User: The target is a PAS domain-containing protein from Halomonas.
Target sequence: MLESLPNVAVQGYDRNRRVIYWNAESTRLYGYQAEEAAGRYLEELIIPETMQAQVIQDHTAWLRVGKVIPPGRLVLQEWRGHPVPVYSYHVMLDEFTKDPVMFCVDVRLDTIEAEQ
Starting minibinder: METRAERQERLYRAIVRKMKEYDPEFTAESGGKSLRELIRESIASGNPSIFEALAEAVREAFQ

In silico complex, binder last:
């Protein structure tokens, strides 16, 4: 019973936005294997170039002053650059310590709708 | 030292526990209300509350 939950992609990023956790659904959604994604920057893997500065700024503000990144609909990108529409929610663990971790919980929107 | 598989199992169990708290009709087994159904309902209604429950599961699994 260790199957990954369908449609729930979970990643963890360290304080420099480097990948430290990447589940099987994240591989299915974004196309990177966990070993391939490990240690790489969030903004280089799945964030479209036009969004990269904003994502870095938002993450930095969360770490510095606790300004939570709200959940919402985003259009991210997979390994070939194709758009991936998701609903994304963020969780900060060990906030205001030297080793905070931001977890992203992504649900692919078109897959949810298509399965009806 | 915890393996990748053990972390995934701990996350799975935390998700199941939180989803049962979120909606008592939820079941991880077939034949009941599934996680997919709960997510679909939340997205359709514009209510992100299931993602708050999923976030709590992540906190539980990775603290």
């Amino acid at each position: 019973m260790l199957e990954s939950l369908p449609n729930v992609a979970v990643q963890g990023y360290d304080r420099n936005r480097r990948v430290i956790y990447w589940n099987a659904e994240s591989t299915r959604l974004y196309g990177y294997q966990a070993e391939e994604a490990a240690g790489r920057y969030l903004e280089e893997l799945i964030i479209p170039e036009t969004m990269q500065a904003q994502v870095i700024q938002d993450h930095t503000a969360w770490l510095r002053v606790g300004k939570v990144i709200p959940p919402g609909r985003l259009v991210l990108q997979e390994w070939r650059g194709h758009p991936v529409p998701v609903y994304s929610y963020h969780v900060m663990l060990d906030e205001f310590t030297k080793d905070p971790v931001m977890f992203c919980v992504d649900v692919r929107l078109d897959t949810i709708e298509a399965e009806q | 030292m915890e393996t990748r598989a053990e972390r995934q199992e701990r996350l799975y169990r935390a998700i199941v526990r939180k989803m049962k708290e979120y909606d008592p009709e939820f079941t991880a087994e077939s034949g009941g209300k599934s996680l997919r159904e709960l997510i679909r309902e939340s997205i359709a209604s514009g209510n992100p509350s299931i993602f708050e429950a999923l976030a709590e599961a992540v906190r539980e699994a990775f603290q």
All structures and binding outcomes here come from computation, not measurement.

Is the binder predicted to bind worse after R36Y and I39W?

Reply: Yes, worse, so the start remains the best design so far. In helix 2, R36 forms a salt bridge with target E115, and I39 packs against target V107 and I112. The variant has no reliable pose. Tyrosine gives up the charge and tryptophan may be too bulky, but either could be responsible.

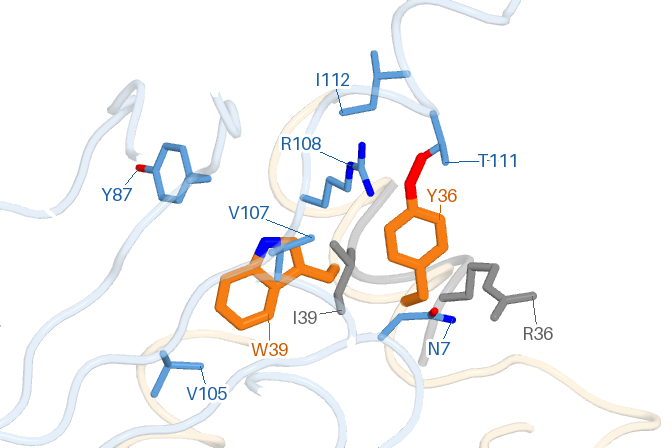
R36Y and I39W near target V107 and I112, with old side chains gray, new ones orange and target residues blue. These views use one predicted model apiece and draw its polar contacts as dashes; a bond that most other predictions lack is treated as absent in the text.

User: Do I43S and F51E make it stickier in the model?

Reply: No, less sticky. I43 rests on target L109, and F51 in helix 3 covers target Y87, Y89 and V107. Polar replacements probably suit this hydrophobic surface poorly, and the placement becomes uncertain.

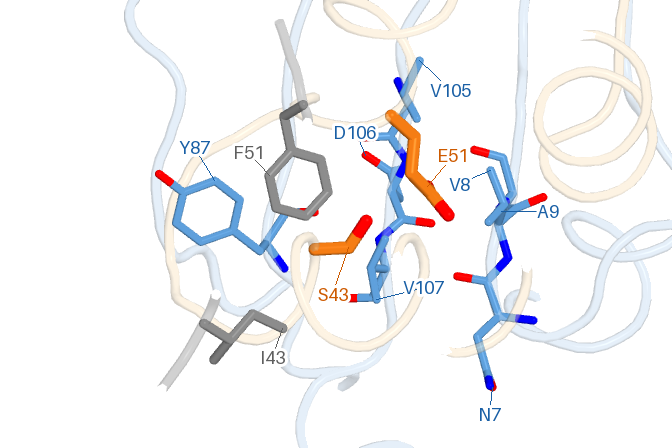
I43S and F51E, overlaid on the earlier pose, near target Y87 and V107.

User: Tell me what E9F and A55W do to predicted affinity.

Reply: They lower it, leaving no dependable pose. E9 in helix 1 has no lasting target contact, while A55 sits against target strand residues Y89 and V91, where tryptophan may not fit.

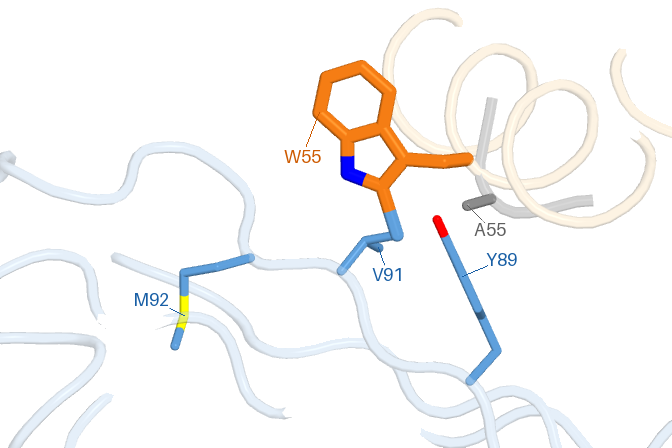
A55W beside target Y89 and V91.

User: What's the computed outcome of R7K and R40Q?

Reply: No meaningful shift, so neither is kept. Like R7, K7 only grazes target Y21. Q40 trades arginine's packing on target I112 and Q116 for a hydrogen bond to target D110, perhaps an even exchange.

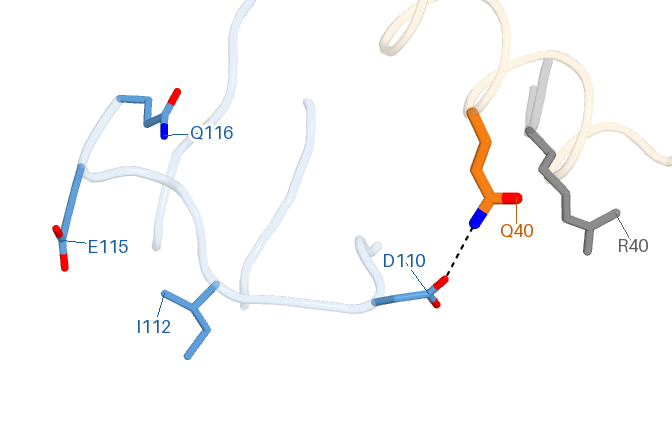
R40Q near target D110, I112 and Q116.

User: Is predicted binding worse after Y12F and R59D?

Reply: Yes, worse, with no clear docking position. Y12 lies on target L5, and R59 on target V91 and L93. Phenylalanine retains the ring, but aspartate replaces a long side chain with a short, charged one, plausibly a poor match for those hydrophobic residues.

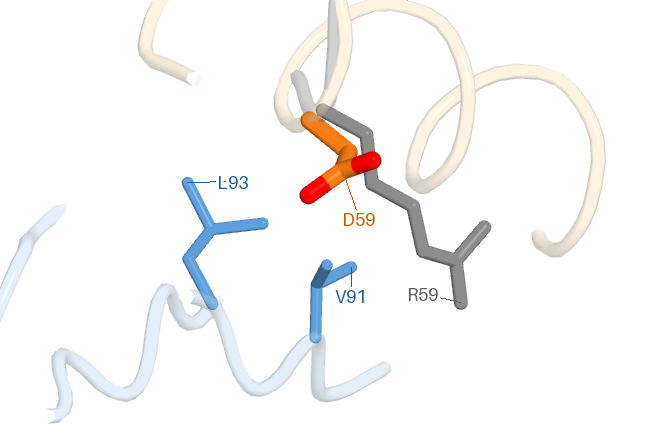
R59D, overlaid on the earlier pose, near target V91 and L93.

User: Are P48K and F62A expected to make it stickier?

Reply: No, less sticky, and the pose is unresolved. P48 only brushes target Y87, whereas F62 presses against target Y21 and F103. Losing that aromatic packing is a likely cost, though removing proline could also affect the start of helix 3.

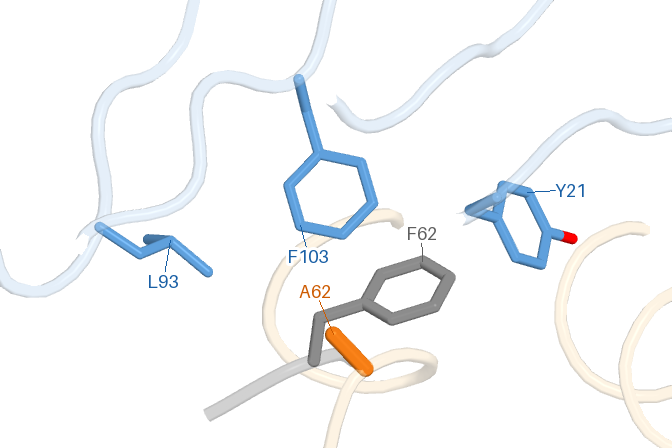
F62A near target Y21 and F103.

User: What do L54T and A55M do to modelled affinity?

Reply: They lower it, and no convincing pose emerges. Threonine offers less hydrophobic surface where L54 meets target V105. Methionine, like tryptophan earlier, may crowd target Y89 and V91, although neither is tried alone.

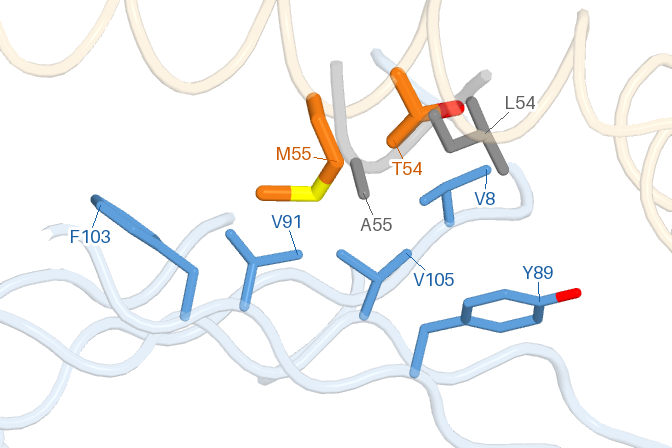
L54T and A55M near target Y89, V91 and V105.

User: What's the predicted outcome of Q8D and N47D?

Reply: An improvement, making this the best design so far. Q8 only skims target Y21, N23 and A24, while D8 packs against Y21 and hydrogen-bonds to it. Loop position 47 has no steady target contact before or after. The new bond is the visible explanation, but an indirect contribution from D47 remains possible.

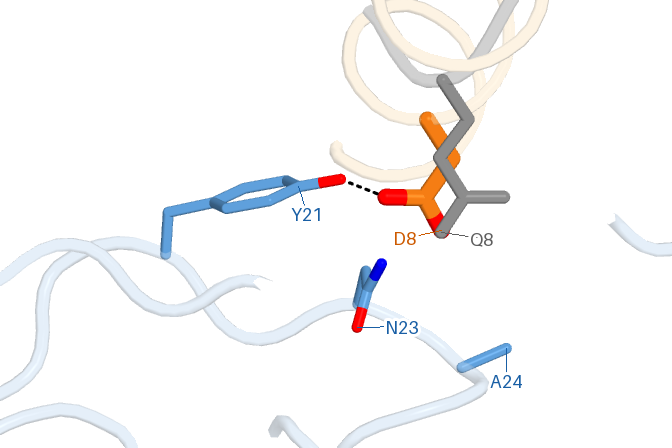
Q8D beside target Y21, N23 and A24.

User: Building on that, does the model show worse binding after D8W and L11V?

Reply: Yes, far worse, with no trustworthy pose. Tryptophan removes the carboxylate that bonds to target Y21, and valine shortens the side chain lying across target V10 and Y21. Together they probably unseat helix 1.

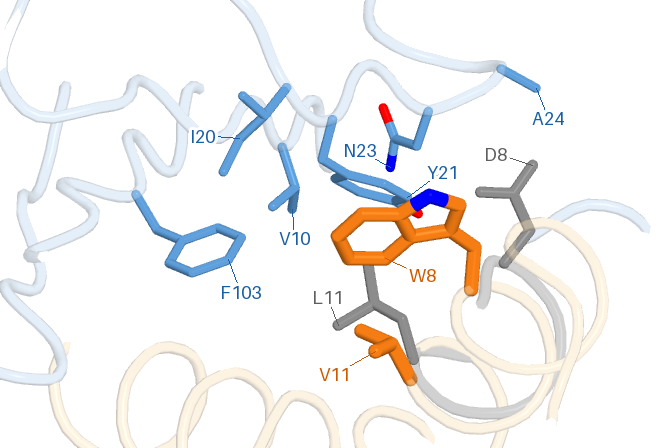
D8W and L11V, overlaid on the earlier pose, near target V10 and Y21.

User: Do R4K and D8N make it stickier in the prediction?

Reply: No, less sticky. K4 loses the contact R4 makes with target A34. N8 still hydrogen-bonds to target Y21 but no longer packs against it, suggesting that the bond alone is not enough to preserve helix 1's fit.

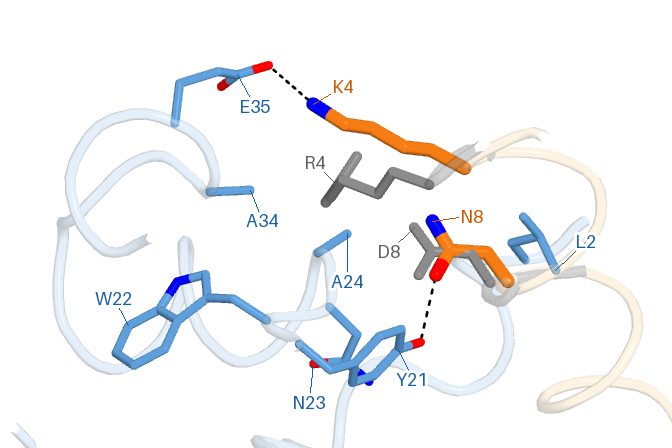
R4K and D8N near target Y21 and A34.

User: Tell me what R40T and I43A do to computed affinity.

Reply: They lower it. In the best design so far, R40 forms salt bridges with target D110 and E113, and threonine loses them. A43 still touches target Y87, as I43 does. The binder shifts, bringing I39 onto target Y87, F51 onto target P71 and L54 onto target Y89, apparently without making up the loss.

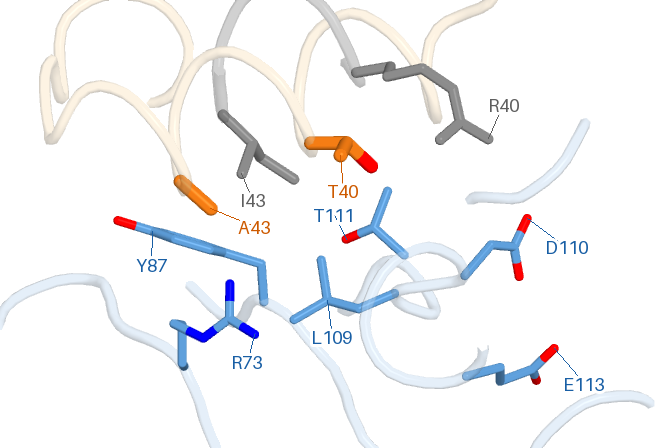
R40T and I43A near target Y87, D110 and E113.

User: What's the modelled outcome of L54I and V58I?

Reply: An improvement, and both are carried forward. L54 hardly reaches target V105, whereas I54 packs against it and target V8. I58 retains valine's contact with target F103. Elsewhere, I43 gains target L109 and F51 gains target V105, while L35 loses packing on target V8, A55 loses target Y89, and R40 loses its bridge to target E113. The isoleucines may fit helix 3 more snugly against the target's strands.

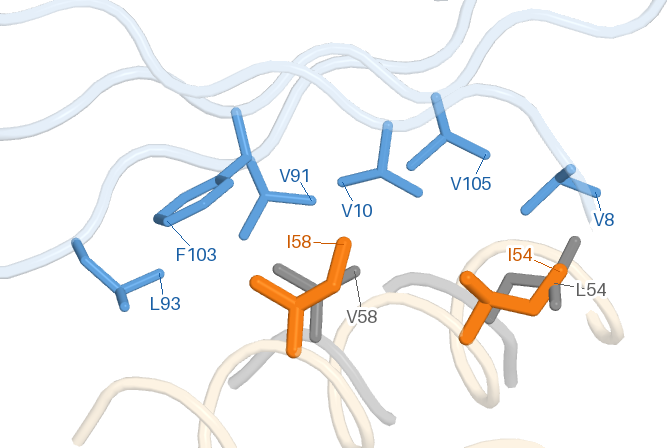
L54I and V58I near target V8, F103 and V105.

User: Is it expected to bind worse after L11M and L35A?

Reply: Yes, worse. M11 keeps target Y21 but swaps target V10 for F103, while position 35 stays at the fringe near target V8. F62 leaves target Y21 for I20, L93 and V101, and I43 loses target L109. The rearranged packing seems less favorable.

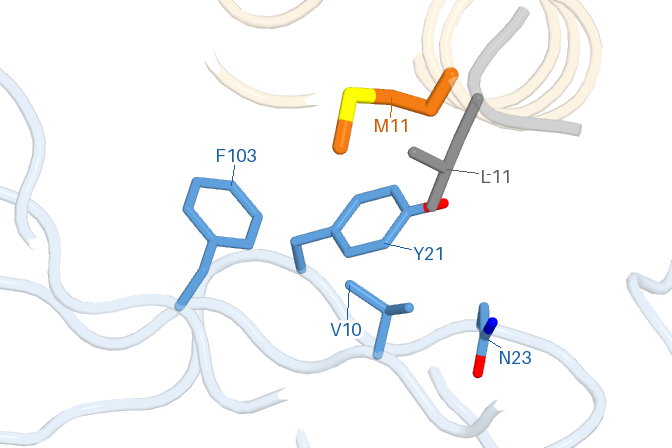
L11M near target V10, Y21 and F103.

User: Are R7M and I39L predicted to make it stickier?

Reply: Yes, stickier, giving a new best design so far. M7 lies against target Y21 just as R7 does, and L39 takes over I39's contact with target V107. With the partners unchanged, the contacts don't explain the gain.

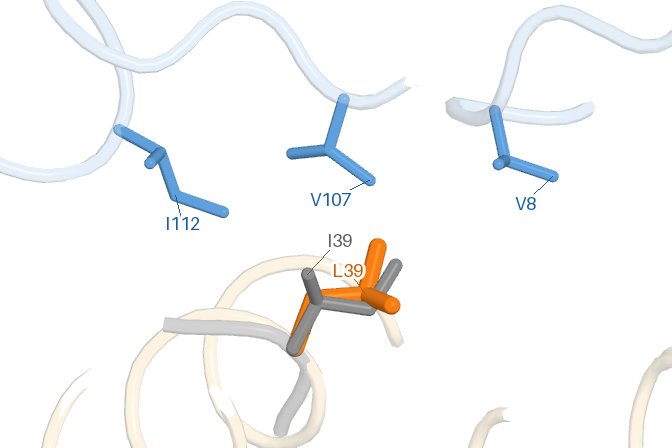
I39L near target V107 and I112.

User: What do L11I and E52W do to expected affinity?

Reply: They lower it sharply, and the pose becomes unreliable. Isoleucine branches closer to the backbone than leucine, which may spoil the fit against target V10 and Y21. Tryptophan also adds bulk where E52 only grazes target Y89, so the cause is ambiguous.

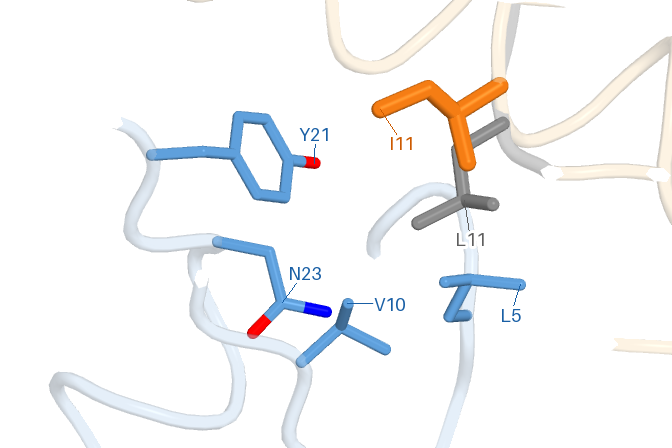
L11I beside target V10 and Y21.

User: What's the computed outcome of L35I and I43A?

Reply: A reduction. I35 firms up light contacts with target N7 and V8, but A43 keeps only target Y87, losing V107 and L109. L39 gains target V8, R40 trades target I112 for a hydrogen bond to the backbone of target R108, and D8 loses target N23. Alanine is probably too small to span the patch that I43 covers.

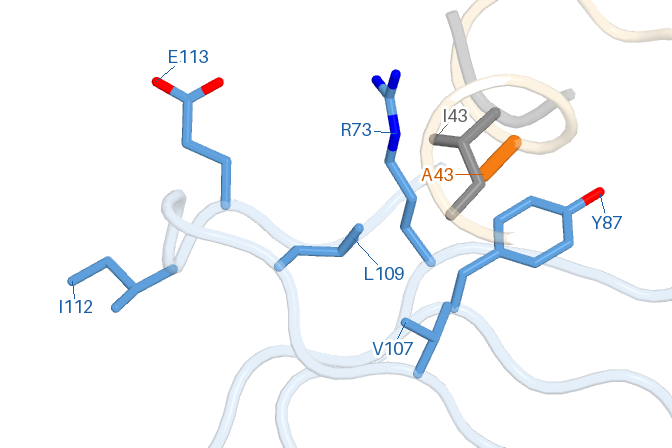
I43A near target Y87, V107 and L109.

User: Which design is best overall, and what does this target want?

Reply: The best carries R7M, Q8D, I39L, N47D, L54I and V58I. It has a confidently modelled interface and is predicted to bind far better than the start.

Final sequence: METRAEMDERLYRAIVRKMKEYDPEFTAESGGKSLRELLRESIASGDPSIFEAIAEAIREAFQ

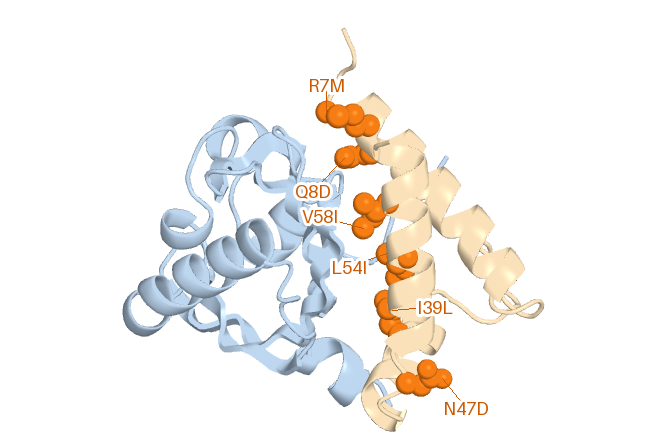
The final complex, with the target pale blue, the binder pale orange and side chains that differ from the start as orange spheres.

The predictions favor a closely fitted hydrophobic face with a few polar contacts, though paired changes leave individual contributions uncertain. In helix 1, they favor aspartate at 8, hydrogen-bonding to target Y21 and the backbone of target A24, and leucine at 11 against target V10 and Y21. M7 also meets target Y21, R4 meets target A34, and Y12 covers target S4, L5 and P6.

In helix 2, aliphatic L39 and I43 cover the patch formed by target Y87, V107 and L109, with R36 pairing with target E115 and R40 resting on target I112. Helix 3 supplies aromatic rings at both ends: F51 against target Y87, Y89, V105 and V107, and F62 against target Y21 and F103. Between them, I54 meets target V105, I58 meets target V10 and F103, and a small A55 faces target V91.

The predictions argue against bulk at binder positions 8, 39 and 55, replacing L11, shrinking I43 or F62, and polar side chains at 51 or 54.